Antibody variants against a Paenibacillus catechol 2,3-dioxygenase

This site on Paenibacillus catechol 2,3-dioxygenase mixes charged, polar and nonpolar groups across helix, strand and loop. An antibody Fv that covers it must compensate for the water it strips from the polar groups while fitting an uneven surface. All structures here are modelled, and every effect on binding is a computational judgment of the interface, not a measurement.

Target: MTQTLTGIDHVQLPVSNLEQSIEWYGKMFGCTLLDNYGECAMLKLENGPNLMLWQSNDYSSAHFDKDGETMPVIFFRSNEIDLLARRLEEEQVRIVSFDDGGFAKFLKFYDINDNFIGVLQLAEA

Starting Fv: VH: QITLKESGPTLVKPTQTLTLTCTFSGFSIDQRFISISWIRQPPGKALEWLALIIRSGKERNNPSLKSRLTVTKDTSKNQVVLTMTNMDPVDTATYYCARTNNLGYFDYWGQGTLVTVSS VL: DIQMTQSPSSLSTSVGDRVTITCRASQGIYRALAWYQQKPGKAPKLLIYEASKLESGVASRFSGSGSGTDFTFTISSLQPEDVATYFCQQYYNYPYTFGQGTKLEIK

The two are predicted to dock like this:
């Protein structure tokens, strides 16, 4: 079978206030602004696909439901997950869980646009 | 079993300072994702959120009352204390403490205490 | 501040009837909405969170729906013990704010 997809180009999230969300993502995650196109903006991550934020007035958010449980569409990687968790807690971000499974730590929370975000950090070998 | 209970004076004169204590059991304020809120309800009127305090001791206050409110905690006693200055008859209400999760809703409430502000 | 407006302010209906209460936010709050029941002389009790999720131990006749600015609370078949005041609360932004309440009576 020929593989006709070769990678994820970028990931998109809806936001209710583009400028505010660019600032928040920079403050909380260290994302840097690559380009602002007016109704959307591209943010750079250290590795992997870039993140595109789209201005939307519909109050939609990125998530899905599985048997009544809300699930994140995206899991980000982190090397500073404990720092991120403390920062989110200090800013009173809506954190759902922070679990240590031994092989990895898992952090789940809602951003300021109600997007449900997962983050994992693998244990060091 | 999780419980919360408000204690303090039930009658306060205008201009005095109100101090209320929330004593709780079945959980610790030092647990992650837990905070304690104070909420009041004037007779026959809507609930009004006053303030919360998280495990670090950081507090958040309703802006309309910000200069009048102080919230502190004593982790070893499982207590949170509300101080409200310059009481006025319009502050007459039932005062509740409630457990607040990091999502922002109140899953456990105390029974409430009626505070009357009158000369 | 985000204002929460409930409708109706009071409602009288019969046992077994379907009850519908609405809550409207003055700005979008996504799904950050809770519903409470408060019986006379008692503290409020959480019924629903995240607009539609039923709190543990709460009867299945209670439900909620909506997102953004418009939210609905439903009792599928009213029971005598459901006589209470019901109100919504937004927790999207500080200060947290409550609807003014809907007093539900039988008959």
């Amino acid at each position: 079978m020929t593989q006709t997809l070769t990678g994820i180009d970028h990931v998109q999230l809806p936001v209710s206030n583009l400028e505010q969300s660019i600032e928040w993502y920079g403050k909380m995650f260290g994302c840097t602004l690559l380009d602002n196109y007016g109704e959307c903006a591209m943010l750079k991550l250290e590795n992997g696909p870039n993140l595109m934020l789209w201005q939307s007035n519909d109050y939609s958010s990125a998530h899905f439901d599985k048997d009544g449980e809300t699930m994140p569409v995206i899991f980000f990687r982190s090397n500073e997950i404990d720092l991120l968790a403390r920062r989110l807690e200090e800013e009173q971000v809506r954190i759902v869980s922070f679990d240590d499974g031994g092989f990895a730590k898992f952090l789940k929370f809602y951003d300021i646009n109600d997007n449900f975000i997962g983050v994992l950090q693998l244990a060091e070998a | 079993q999780i419980t919360l209970k408000e204690s303090g004076p039930t009658l306060v004169k205008p201009t005095q300072t109100l101090t209320l204590t929330c004593t709780f059991s079945g959980f610790s304020i030092d647990q992650r994702f837990i905070s304690i809120s104070w909420i009041r309800q004037p007779p026959g009127k809507a609930l009004e959120w006053l303030a919360l305090i998280i495990r670090s001791g950081k507090e958040r206050n309703n802006p309309s009352l910000k200069s009048r409110l102080t919230v502190t905690k004593d982790t070893s006693k499982n207590q949170v204390v509300l101080t409200m200055t310059n009481m006025d008859p319009v502050d007459t209400a039932t005062y509740y403490c409630a457990r607040t999760n990091n999502l922002g809703y109140f899953d456990y409430w105390g029974q409430g205490t009626l505070v009357t502000v009158s000369s | 501040d985000i204002q929460m407006t409930q409708s109706p302010s009071s409602l009288s209906t019969s046992v077994g009837d379907r009850v519908t209460i609405t809550c409207r936010a003055s700005q979008g709050i996504y799904r950050a909405l809770a519903w409470y029941q408060q019986k006379p002389g008692k503290a409020p009790k959480l019924l629903i969170y995240e607009a539609s999720k039923l709190e543990s131990g709460v009867a299945s006749r209670f439900s909620g729906s909506g997102s953004g600015t418009d939210f609905t609370f439903t009792i599928s078949s009213l029971q005598p013990e459901d006589v209470a005041t019901y109100f919504c609360q937004q927790y999207y932004n500080y200060p947290y704010t409550f609807g003014q309440g809907t007093k539900l009576e039988i008959k």

Numbering is sequential along each chain and follows no antibody scheme.

Design 1. What does heavy-chain G104L, in CDR-H3, do? Prediction: Computed affinity is higher than at the start, and the mutation is kept. Glycine makes no lasting contact, whereas leucine lies against target Q92 and R94, probably filling space beside their carbon stems. Heavy-chain L103 also reaches target V96, although heavy-chain R60 loses its hydrogen bond to target Q92.

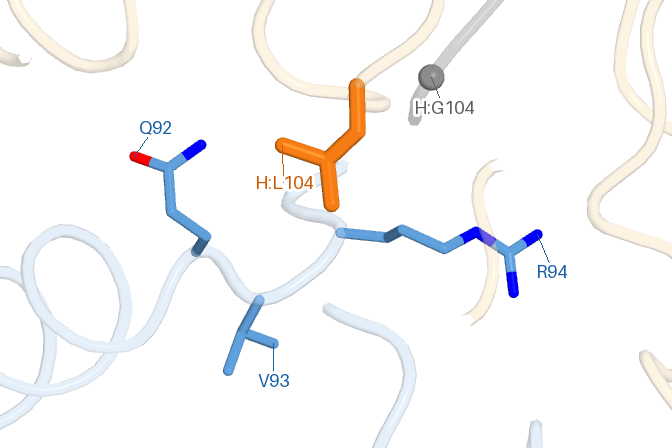
Heavy-chain G104L near target Q92, V93 and R94, with the old residue gray, the new one orange and the target blue. Here and below, any dashes link polar atoms that lie close in one sampled model; the text goes by what most predictions agree on, which may be fewer bonds.

Design 2. How does light-chain Y30P, in CDR-L1, compare with the best design so far? Prediction: It is expected to be a much weaker binder and is dropped. Tyrosine touches target Y59, N113 and D114 and hydrogen-bonds to the N113 backbone. Proline, short and without a hydrogen-bond donor, keeps only the D114 contact. The salt bridge from light-chain E50 to target R94 also disappears.

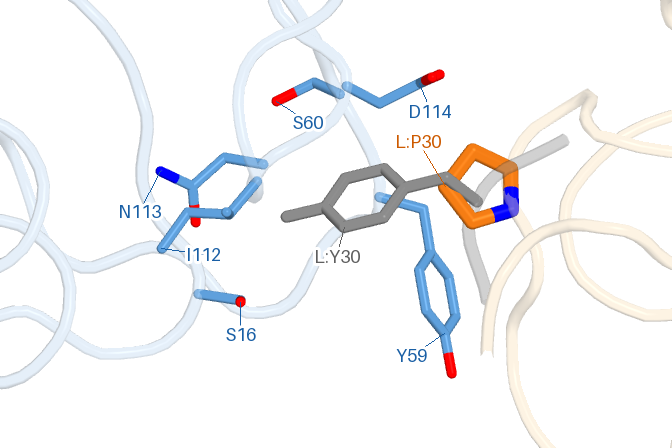
Light-chain Y30P with target Y59, N113 and D114.

Design 3. What follows from heavy-chain N102I, in CDR-H3? Prediction: The mutation is computed to be highly unfavorable, so asparagine stays. It hydrogen-bonds to the backbone of target I95 through both its own backbone and its side chain. Isoleucine cannot supply the side-chain bond, a plausible cause, though the variant cannot be placed reliably on the target.

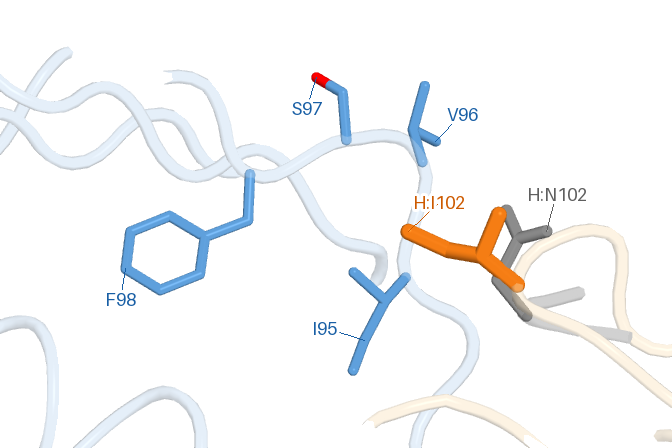
Heavy-chain N102I overlaid on the earlier pose, near target I95 and V96.

Design 4. How does heavy-chain R55H, in CDR-H2, fare? Prediction: Modelled affinity is far lower, and arginine is retained. Arginine rests against target E89 and forms a salt bridge with it. The variant's position is uncertain, but histidine, shorter and mostly neutral, seems unlikely to replace that charge pair.

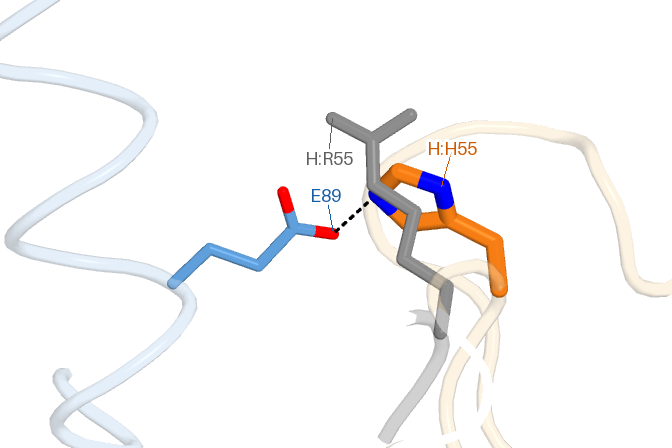
Heavy-chain R55H beside target E89.

Design 5. What is the effect of heavy-chain F33H, in CDR-H1? Prediction: The design comes out far behind and is set aside. Phenylalanine sits against target E89, I95 and F98, with a backbone hydrogen bond to E89. A smaller, polar ring may suit this largely nonpolar patch poorly, but no dependable arrangement emerges to confirm it.

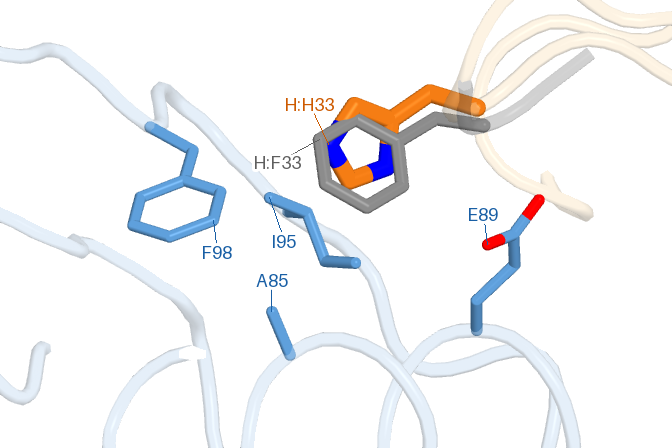
Heavy-chain F33H overlaid on the earlier pose, near target E89, I95 and F98.

Design 6. What happens with heavy-chain L52W, in CDR-H2? Prediction: A weaker binder is expected, so leucine stays. Both side chains touch target Q92. With tryptophan, heavy-chain R60 gains contact with Q92, but heavy-chain I54 and R55 lose packing against target E90 and E89, respectively, and heavy-chain K58 loses its salt bridge to target E91. The bulky ring may displace its neighbors.

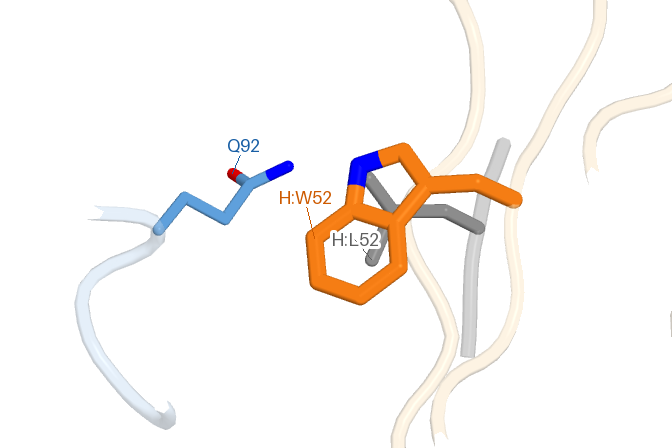
Heavy-chain L52W beside target Q92.

Design 7. Where does light-chain Y92V, in CDR-L3, leave the design? Prediction: It comes out behind and is not kept. Tyrosine lies against target I112 and hydrogen-bonds to its backbone, while valine, apparently too short, makes no consistent contact. Light-chain Y30 also loses its bond to the backbone of target N113.

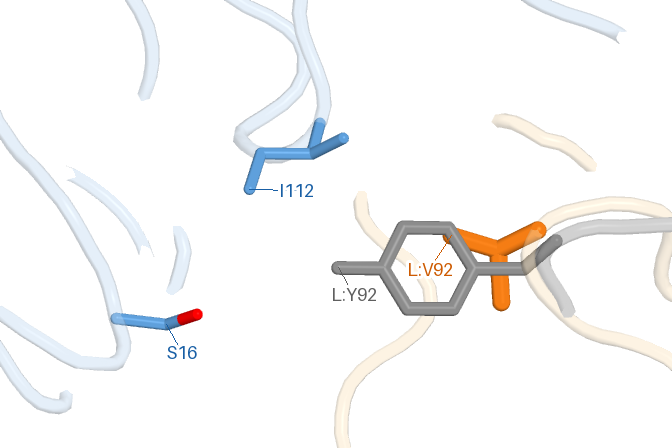
Light-chain Y92V with target S16 and I112.

Design 8. What does heavy-chain S56M, in CDR-H2, change? Prediction: Computed affinity is about the same, and serine remains. Its hydrogen bond to target E90 gives way to methionine packing against target R86, E89 and E90, while heavy-chain K58 loses its polar links to target E90 and E91. The gains and losses appear to cancel.

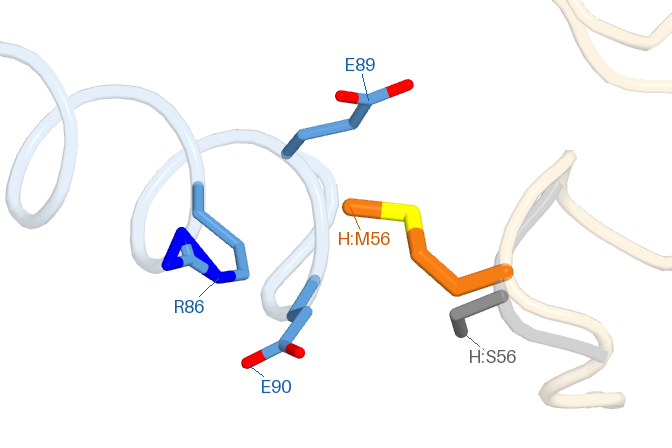
Heavy-chain S56M with target R86, E89 and E90.

Design 9. How does light-chain Y30M, in CDR-L1, perform? Prediction: It is computed to be strongly unfavorable and is discarded. The model finds no trustworthy placement for it. Flexible methionine presumably replaces neither the flat ring against target Y59, N113 and D114 nor the hydrogen bond to the N113 backbone.

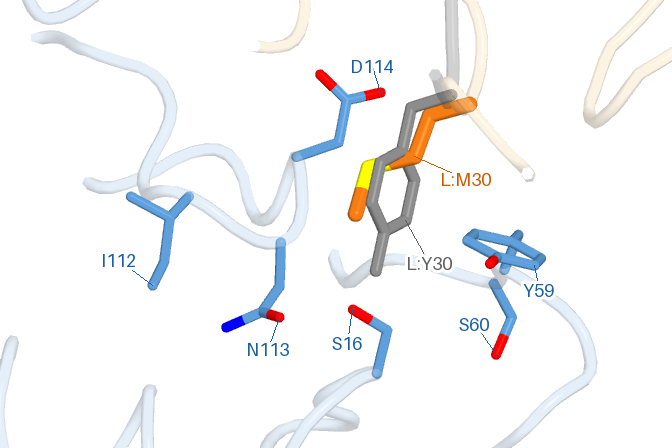
Light-chain Y30M overlaid on the earlier pose, near target Y59, N113 and D114.

Design 10. What comes of light-chain A32P, in CDR-L1? Prediction: A stronger binder is expected, and the mutation joins heavy-chain G104L. Proline touches target R94, as alanine does. Nearby, light-chain Y30 gains packing and a hydrogen bond at target S16, and its bond to target N113 moves from backbone to side chain. Proline restricts the backbone and may hold the loop in a shape that suits these contacts.

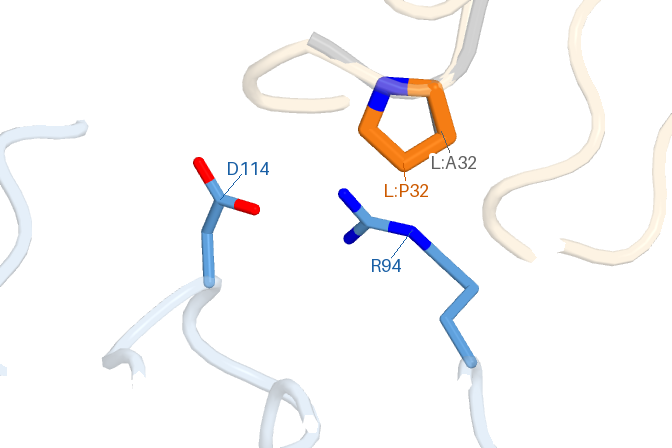
Light-chain A32P with target R94 and D114.

Design 11. What do heavy-chain R32P in CDR-H1, I54L in CDR-H2 and T100V in CDR-H3 do together? Prediction: The design comes out ahead, and all three are carried forward. Position 32 gives up packing against target F98 and only grazes target E89. Leucine, like isoleucine, meets target E90 and Q92, and neither residue at 100 holds a contact. Heavy-chain K58 loses its salt bridge to target E91. These contacts do not explain the gain, and no single mutation can be credited.

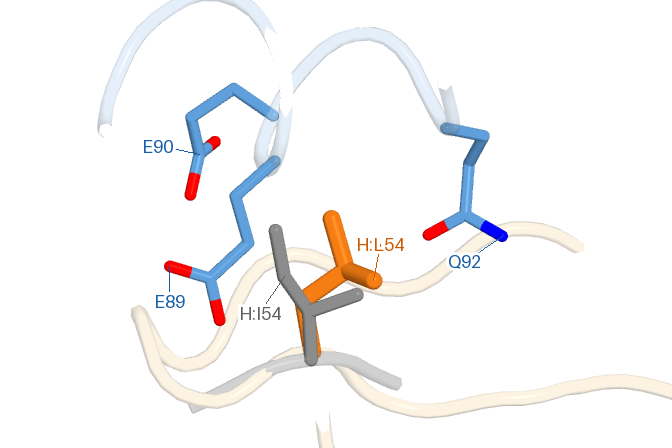
Heavy-chain I54L with target E89, E90 and Q92.

Design 12. How does light-chain Y30H, in CDR-L1, compare with the best design so far? Prediction: The two are roughly level, and tyrosine stays. Histidine has less contact with target S16, but still hydrogen-bonds to target S16 and N113 and lies against Y59, N113 and D114. Set beside proline and methionine, this suggests that the position needs an aromatic ring able to form hydrogen bonds.

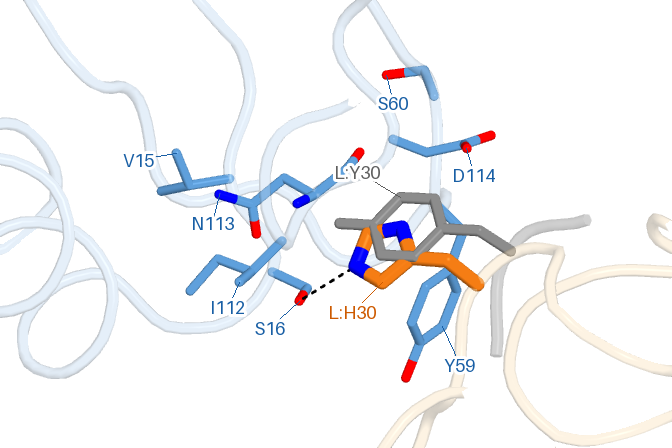
Light-chain Y30H with target S16, Y59, N113 and D114.

Design 13. What does heavy-chain R55H do now that its CDR-H2 neighbor is L54? Prediction: Modelled affinity is lower, so arginine remains. The salt bridge to target E89 is lost, and histidine scarcely reaches that residue. The penalty is smaller than in design 4, but both point to a need for length and positive charge.

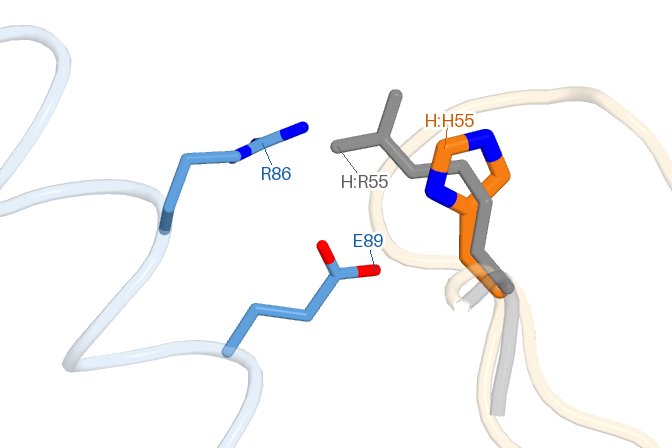
Heavy-chain R55H with target R86 and E89.

Design 14. What results from heavy-chain L54H, in CDR-H2? Prediction: It is expected to be a far weaker binder and is dropped. Leucine rests against target E90 and Q92, whereas histidine touches and hydrogen-bonds to target E89. Heavy-chain S56 also loses its bond to target E90. The new polar contact apparently cannot repay these losses.

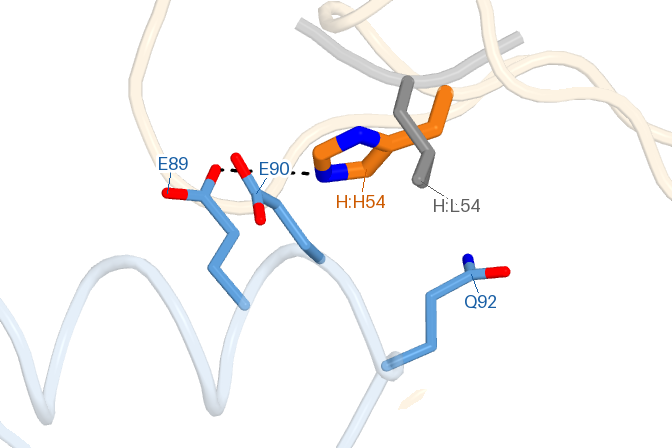
Heavy-chain L54H with target E89, E90 and Q92.

Design 11 is the best overall and comes out far ahead of the start in the prediction, with a confidently modelled interface. It carries heavy-chain R32P, I54L, T100V and G104L, plus light-chain A32P.

Final Fv: VH: QITLKESGPTLVKPTQTLTLTCTFSGFSIDQPFISISWIRQPPGKALEWLALILRSGKERNNPSLKSRLTVTKDTSKNQVVLTMTNMDPVDTATYYCARVNNLLYFDYWGQGTLVTVSS VL: DIQMTQSPSSLSTSVGDRVTITCRASQGIYRPLAWYQQKPGKAPKLLIYEASKLESGVASRFSGSGSGTDFTFTISSLQPEDVATYFCQQYYNYPYTFGQGTKLEIK

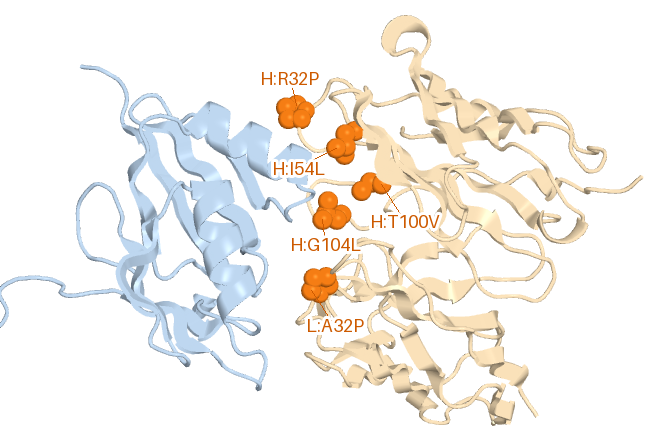
The final complex, with the target pale blue, the binder pale orange and side chains that differ from the start as orange spheres.

On the heavy chain, the predictions favor nonpolar side chains at three places: phenylalanine at 33 against target I95 and F98, an aliphatic residue at 54 against target E90 and Q92, and leucine at 104 along target Q92 to R94. They pair these with specific polar partners, arginine at 55 for target E89 and asparagine at 102 for the backbone of target I95. Position 56 accepts serine or methionine.

On the light chain, they favor a hydrogen-bonding aromatic ring at 30 beside target S16, Y59 and N113, proline at 32 against target R94, and tyrosine at 92 reaching the backbone of target I112.

They disfavor histidine at heavy-chain 33, 54 or 55, tryptophan at heavy-chain 52, and swapping the hydrogen-bonding side chains at heavy-chain 102 or light-chain 30 and 92 for nonpolar ones.